# Reviewing mutations in a minibinder for a Pedobacter cryoconitis TPR protein

The target was a tetratricopeptide (TPR) repeat protein from Pedobacter cryoconitis, possibly a single domain of it.

Target sequence: MLLFILCRPGLAQYVIKEADARYELLDYRKAIDLYEQAYKKKASLHAVERLAECNTRIEDYKQAESWYAIAVIMPDAAISDHLNYAKALQNNAKYSEAKAEYLKYAYSQEV

Starting binder sequence: SEKADIAKALKKWEKQISPLRKKKAKVILAGGGPGADYDDDTKKKLAAIEKDEDPVHKSLDKDMAKIFKAHQ

Computed backbone of the complex, before any changes:
């Protein structure tokens, strides 16, 4: 009963599960496509973080920066999102902005 | 720790970049302020300062790459 509910077609979590599988296979272009589909249905921090990570992996640092900019303003943002945003900003030569995000990470009390 | 190493690298970068940023701000103000249509002399001064900033930025890039590699 519960397994069939979790496997329903069209649920955002089903699309994210397939996207995660493609990500683990290093198929970043297909993972990006699937994560974007999931994000359009229901915005989630996981989808945003993965989109940023995939774009980093394919060296699209402009897109990576854009997705991390969204991640850090989400209510459930992780402290590591600030670290990764700082890295993306630095890769785009935005050094003053990168410093601000690095310090948010470095001075955090999160474990 | 990674956090401590990051803070240290940024403090080093700030110490090195701060006098160059001050110099650039003075050139900008003398040239008419941010976003002005700067004359050739002002543009030349700004380009020279930006050239001096490059190795400071590259040093931070190297420091951060080393930190992240060490903490993978």
């Amino acid at each position: 009963m519960l397994l069939f509910i979790l496997c329903r077609p069209g649920l955002a979590q089903y699309v994210i599960k397939e996207a995660d599988a493609r990500y683990e296979l290093l198929d970043y272009r297909k993972a990006i496509d699937l994560y974007e589909q999931a994000y359009k249905k229901k915005a989630s921090l996981h989808a945003v973080e993965r989109l940023a990570e995939c774009n980093t992996r394919i060296e699209d640092y402009k897109q990576a920066e854009s997705w991390y900019a969204i991640a850090v303003i989400m209510p459930d943002a992780a402290i590591s999102d600030h670290l990764n945003y700082a890295k993306a900003l630095q890769n785009n030569a935005k050094y003053s902005e990168a410093k601000a995000e690095y310090l948010k990470y470095a001075y955090s009390q999160e474990v | 720790s990674e956090k401590a190493d990051i803070a240290k690298a940024l403090k080093k970068w700030e110490k090195q970049i701060s006098p160059l940023r001050k110099k650039k701000a003075k050139v900008i103000l003398a040239g008419g302020g941010p976003g002005a249509d700067y004359d050739d002399d002002t543009k030349k001064k700004l380009a020279a300062i930006e050239k001096d900033e490059d190795p400071v930025h590259k040093s931070l890039d190297k420091d951060m790459a080393k930190i992240f590699k060490a903490h993978q």

All structures and effects on binding described here were computed, and none has been checked by experiment.

## Leucine 10 to aspartate

Mutating leucine 10 to aspartate, in the binder's first helix, made binding far less likely by the model. Leu10 had rested against the target's Leu103, whereas the variant could not be placed on the target with any confidence. A short, charged side chain was probably a poor substitute at a hydrophobic contact, since burying a carboxylate costs it the water around it. The starting sequence remained the working design.

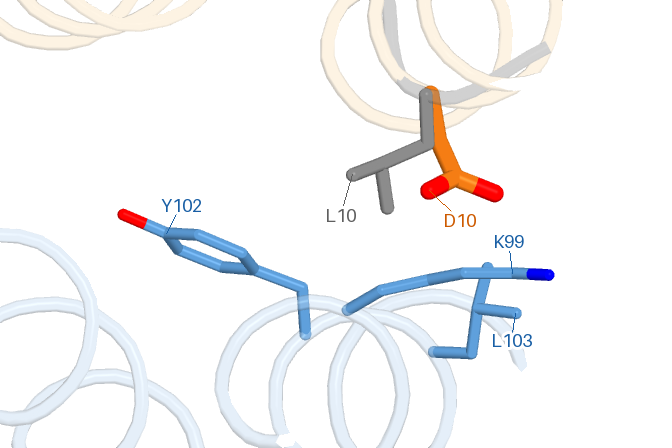
Leucine 10 to aspartate, overlaid on the earlier pose near target Lys99, Tyr102 and Leu103, with the old side chain in gray, the new one in orange and target residues in blue. Only one of the repeated predictions is pictured each time, with dashes for its possible hydrogen bonds; some don't hold up in repeat predictions, and the text doesn't count them.

## Histidine 57 to asparagine

Changing histidine 57 to asparagine in the second helix left the ranking about the same. His57 had no consistent partner on the target, and Asn57 only grazed the target's Ser96, Glu97 and Ala100. Trading one polar side chain for another apparently made little difference where contact was so light, and the mutation was not kept.

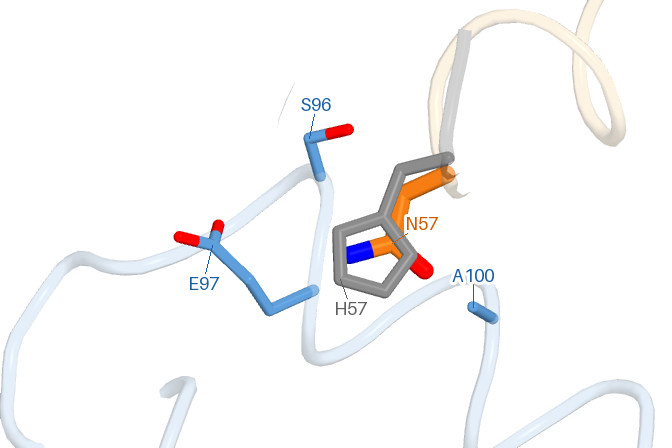
Histidine 57 to asparagine beside target Ser96, Glu97 and Ala100, with the old binder superimposed on the new pose.

## Leucine 60 to tyrosine

The variant with leucine 60 changed to tyrosine, also in the second helix, ranked worse than the working design. Leu60 had made no lasting contact, while Tyr60 leaned on the target's Ala100 and the binder moved to a different pose. There, binder Lys3 and Arg21 formed salt bridges with target Glu110 and Glu97, respectively, and binder Trp13 lay against target Glu101. The bulky ring may have favored a less suitable arrangement despite these additions. Leucine stayed.

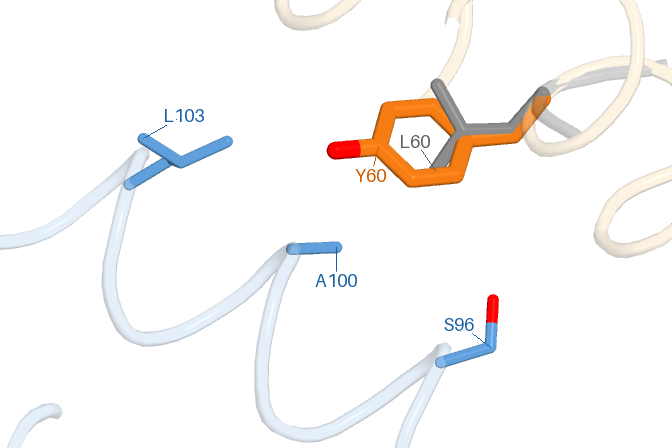
Leucine 60 to tyrosine near target Ser96, Ala100 and Leu103, with the old binder superimposed on the new pose.

## Phenylalanine 68 to leucine

Predicted affinity decreased when phenylalanine 68 was mutated to leucine, near the end of the second helix. Neither side chain touched the target consistently, so the contacts did not explain the loss. Leucine retained the hydrophobic character but offered less surface than the aromatic ring, which could have mattered for the binder's own packing. Phe68 was retained.

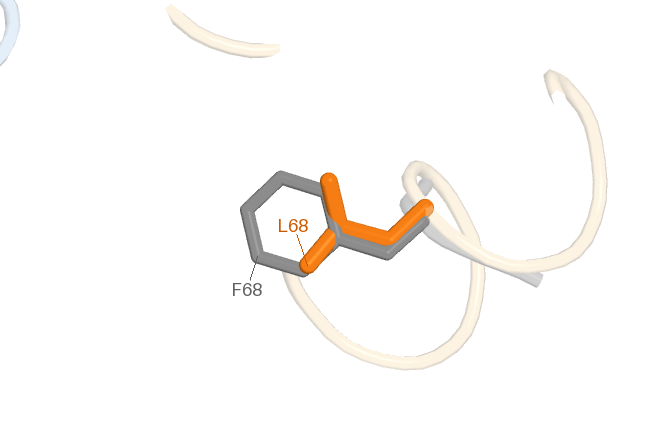
Phenylalanine 68 to leucine, with the old binder superimposed on the new pose and no target residue near enough to show.

## Leucine 10 to phenylalanine

Mutating leucine 10 to phenylalanine was predicted to be severely damaging. The ring preserved leucine's contact with the target's Leu103 and also reached Lys104 and Tyr107, so touching more of the target was no guarantee of a better design. Taken with the aspartate variant, this suggested that position 10 depended on size and shape as well as hydrophobicity. The working design kept its leucine.

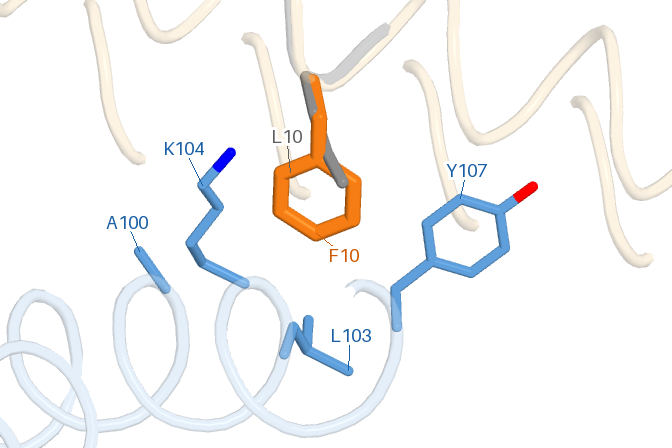
Leucine 10 to phenylalanine among target Ala100, Leu103, Lys104 and Tyr107, with the old binder superimposed on the new pose.

## Methionine 64 to arginine

With methionine 64 changed to arginine in the second helix, the design scored far below the working design. Met64 had lacked a regular target partner. In the variant, both Arg64 and binder Leu60 pressed against the target's Leu103, and binder Lys3 formed a salt bridge with target Glu110. One plausible cost was that arginine brought a positive charge to a hydrophobic patch without finding an acidic partner of its own. The mutation was discarded.

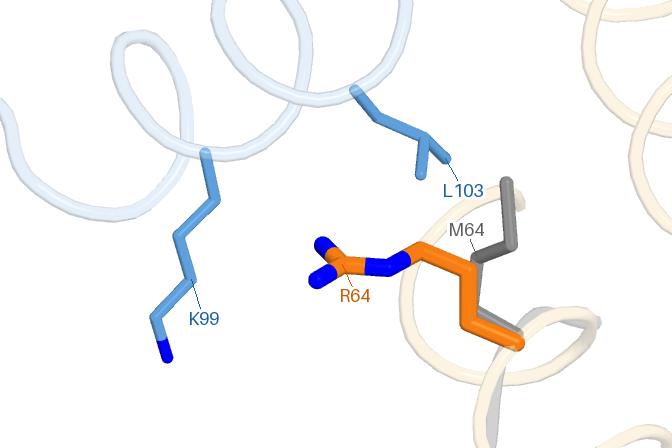
Methionine 64 to arginine near target Lys99 and Leu103, with the old binder superimposed on the new pose.

## Arginine 21 to isoleucine

The mutation of arginine 21 to isoleucine, in the first helix, was predicted to be tolerated, with no clear gain or loss. Neither residue engaged the target reliably, although the pose changed and binder Lys3 gained a hydrogen bond to the backbone of target Ser108. Indifference to such a large chemical change suggested that position 21 contributed little to the interface. The working design was unchanged.

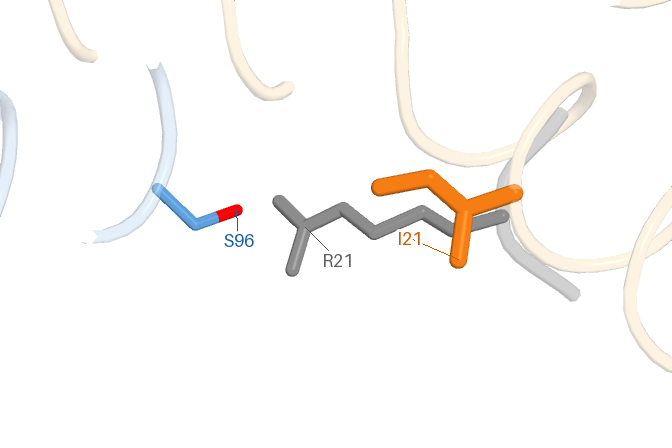
Arginine 21 to isoleucine, shown with target Ser96.

## Aspartate 61 to lysine

Changing aspartate 61 to lysine in the second helix sharply decreased predicted affinity. Neither residue held a persistent contact with the target, leaving no direct explanation. The mutation did reverse a charge, and this part of the target carried several lysines, so electrostatic repulsion was one possibility. Asp61 stayed in place.

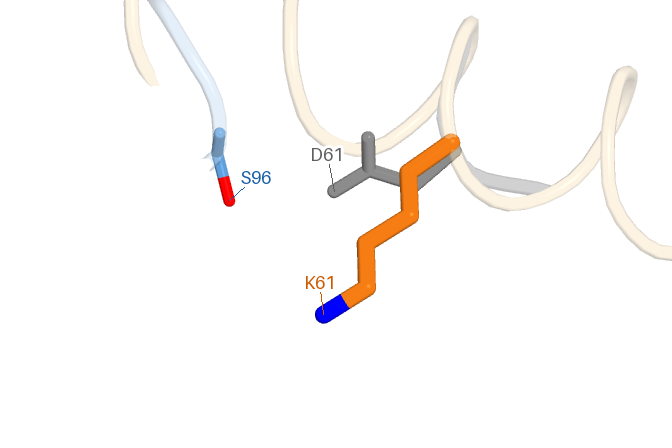
Aspartate 61 to lysine near target Ser96, with the old binder superimposed on the new pose.

## Glutamate 14 to glutamine

The variant carrying glutamate 14 to glutamine, in the first helix, ranked far worse. Glu14 had shown no stable contact, and Gln14 merely brushed the target's Lys104, so the contacts said little about why. Because the two side chains are nearly the same size and shape, the lost negative charge was the likeliest cause. The mutation was not carried forward.

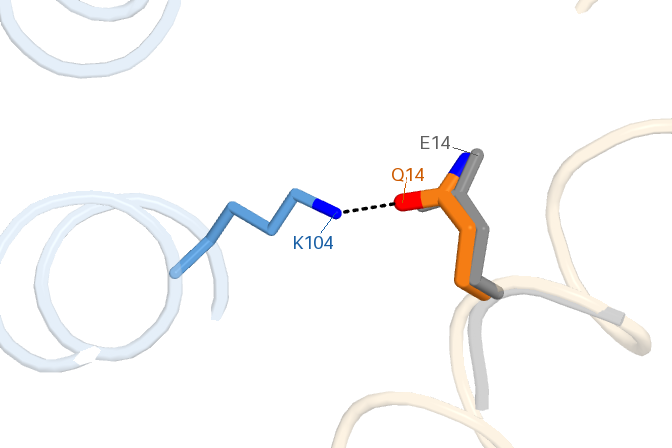
Glutamate 14 to glutamine beside target Lys104, with the old binder superimposed on the new pose.

## Alanine 7 to phenylalanine

Mutating alanine 7 to phenylalanine in the first helix produced a variant that scored about level with the working design. Ala7 had made no sustained contact, but the ring settled against the target's Leu103, Ala106 and Tyr107. The binder also repositioned, and its Arg21 formed a hydrogen bond with target Ser96. A hydrophobic surface was therefore within reach of position 7, though the cost of accommodating a rigid ring may have offset the benefit of covering it. Alanine remained for the next variant.

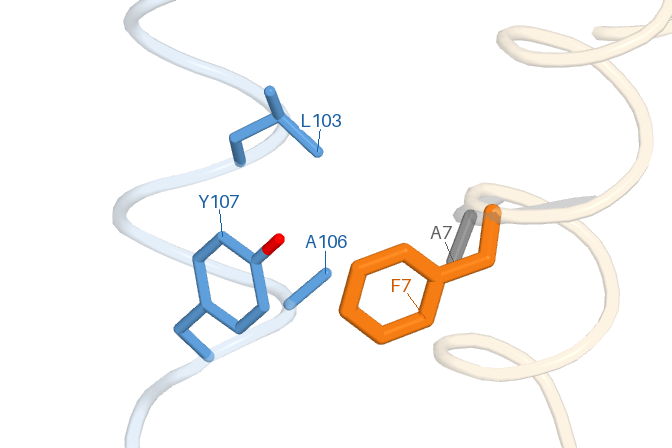
Alanine 7 to phenylalanine next to target Leu103, Ala106 and Tyr107.

## Lysine 3 to arginine

Changing lysine 3 to arginine, at the start of the first helix, had no appreciable effect on predicted affinity. Lys3 had only skimmed the target's Glu110. Arg3 lay against target Tyr105, Ala106 and Glu110, made a hydrogen bond to Ser108 and formed a salt bridge with Glu110. The pose moved as well, and binder Arg21 again bonded to target Ser96. These additions brought no net gain, perhaps because exposed polar interactions must compete with water. The mutation was not adopted.

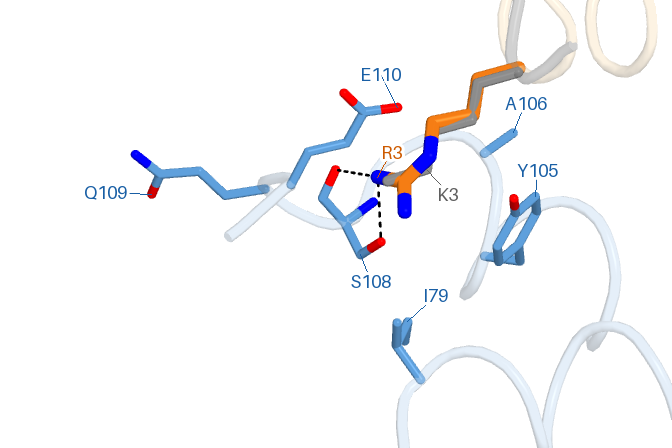
Lysine 3 to arginine, shown with target Ile79, Tyr105, Ala106, Ser108, Gln109 and Glu110.

## Glutamate 14 to valine

By the model, mutating glutamate 14 to valine left the binder much less likely to bind. Although Glu14 had no regular partner in the working design, the variant yielded no trustworthy docked arrangement. Valine removed the negative charge, as glutamine had, and it is also less favorable in a helix. The two results together pointed to the charge as important, and glutamate was kept.

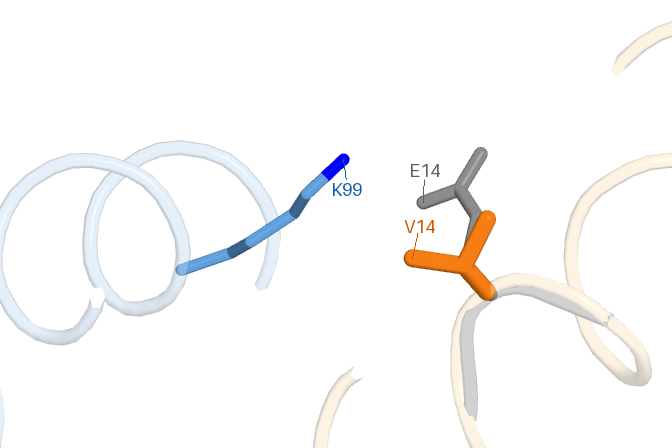
Glutamate 14 to valine near target Lys99, with the variant overlaid on the earlier pose.

## Alanine 7 to leucine

The variant with alanine 7 changed to leucine ranked better. Where alanine had lacked a steady partner, Leu7 nestled against the target's Ala106 and Tyr107. Nearby, binder Glu2 came to rest on target Tyr105, and binder Lys3 gained a hydrogen bond to the backbone of target Ser108. Leucine is smaller and more flexible than phenylalanine and favors helices, so it may have covered this hydrophobic surface with a better fit, helping the start of the helix to seat. This variant became the working design.

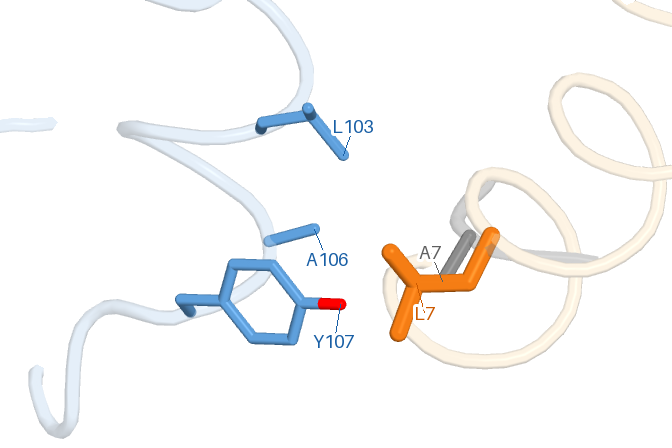
Alanine 7 to leucine next to target Leu103, Ala106 and Tyr107.

## Proline 34 to aspartate

Mutating proline 34 to aspartate, in a binder loop, was predicted to be advantageous relative to the Leu7 design. Neither residue had a consistent target contact, so any explanation was indirect. Aspartate could have freed the loop from proline's backbone restriction, or made the binder's overall charge better suited to a lysine-rich surface. The working design now carried both Leu7 and Asp34.

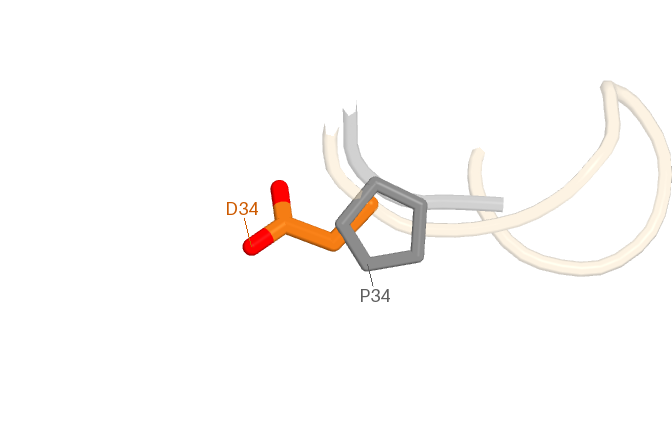
Proline 34 to aspartate, with no target residue near enough to show.

## Leucine 60 to valine

Predicted affinity decreased when leucine 60 was changed to valine. In this working design, unlike the starting one, Leu60 sat against the target's Tyr95. Val60 lost that contact and only grazed target Gln90. The shorter side chain probably could not reach the ring, and its branching next to the backbone may also have suited the helix less well. Leu60 was retained.

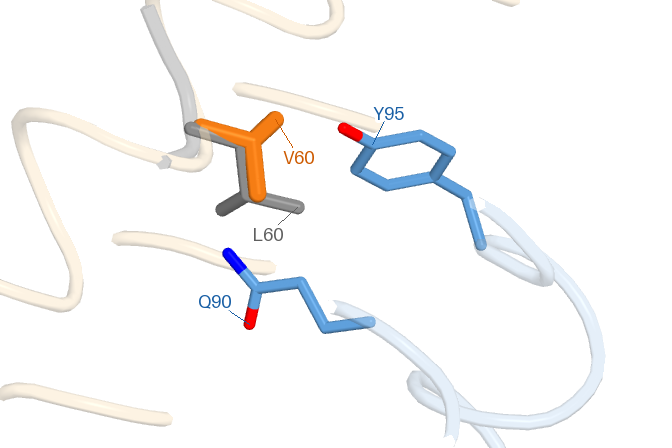
Leucine 60 to valine near target Gln90 and Tyr95.

## Lysine 3 to histidine

The variant with lysine 3 mutated to histidine scored below the working design. Lys3 by now lay along the target's Tyr105 and Ala106, with hydrogen bonds to Ser108 and to the backbone of both Ser108 and Glu110. His3 kept the packing and bonded to the backbone of Ala106, but lost the bonds to the target's loop. Since arginine had been tolerated earlier, the position seemed to prefer a long, positively charged side chain over a shorter, mostly neutral one. Lysine stayed.

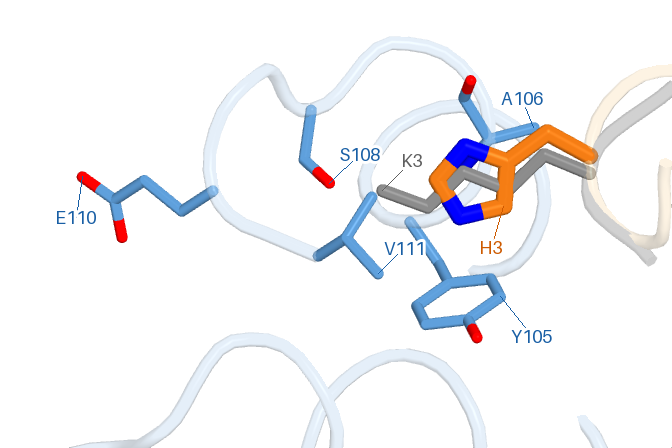
Lysine 3 to histidine, shown with target Tyr105, Ala106, Ser108, Glu110 and Val111.

## Leucine 60 to glutamine

Changing leucine 60 to glutamine made the design far less likely to bind, according to the model. Leucine's packing against the target's Tyr95 gave way to faint contact with Gln90 and Tyr95, and a new contact between binder Met64 and target Gln90 did not compensate. Glutamine had enough length, but its polar amide was probably a poor partner for the aromatic ring. With tyrosine and valine also ranking worse, leucine appeared to offer the best balance of size and hydrophobicity, and it was kept.

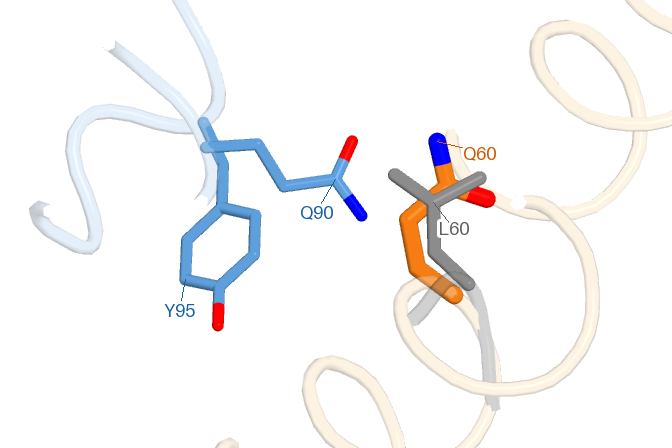
Leucine 60 to glutamine near target Gln90 and Tyr95.

## The final design

The best design overall combined alanine 7 to leucine with proline 34 to aspartate. It ranked better than the starting binder, and its interface was predicted with confidence.

Final binder sequence: SEKADILKALKKWEKQISPLRKKKAKVILAGGGDGADYDDDTKKKLAAIEKDEDPVHKSLDKDMAKIFKAHQ

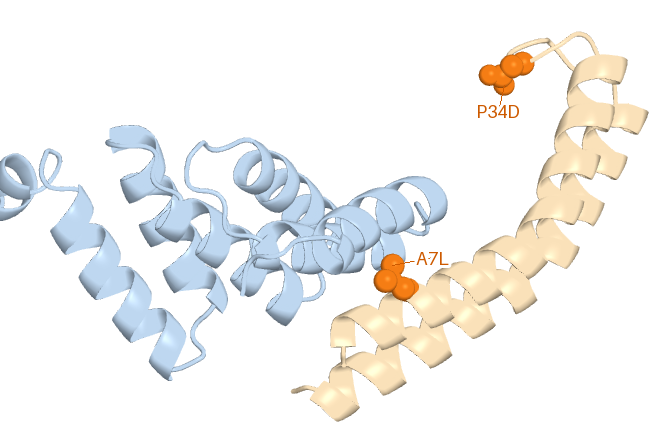
The final complex, with the target in pale blue, the binder in pale orange and the side chains that differ from the start as orange spheres.

## What the predictions favored for this target

The predictions favored two binder helices presenting hydrophobic side chains to a tyrosine-rich target surface. In the final model's first helix, Ile6 met target Tyr102 and Tyr105, Leu7 met Ala106 and Tyr107, Leu10 met Lys99, Tyr102 and Leu103, and Trp13 met Tyr95 and Lys99. In the second helix, His57 and Leu60 rested on target Tyr95, Met64 on Tyr102, and Phe68 on Leu83, Lys87 and Tyr102. Leucine was the best residue tried at positions 7, 10 and 60, while methionine was preferred at 64 and the aromatic ring at 68. Ile6 and Trp13 were never varied, so their importance rested on contacts alone.

Polar side chains completed the interface. Binder Glu14 formed a salt bridge with target Lys99, and binder Asp61 made hydrogen bonds to target Gln90 and Tyr95. These contacts were not evident in the starting model, but they offered a possible reason for keeping both positions acidic. Binder Glu2 bonded to target Tyr105, and position 3 favored a long, basic side chain able to reach the target's loop at Ser108 and Glu110. Away from the interface, aspartate was preferred over proline at binder position 34.

The predictions argued against aromatic rings at binder positions 10 and 60, smaller side chains at 3, 60 and 68, charged or polar replacements at 10, 60 and 64, and loss of the negative charge at 14 or its reversal at 61. Extra contacts alone were a poor guide, since several variants gained them and ranked no better, or worse.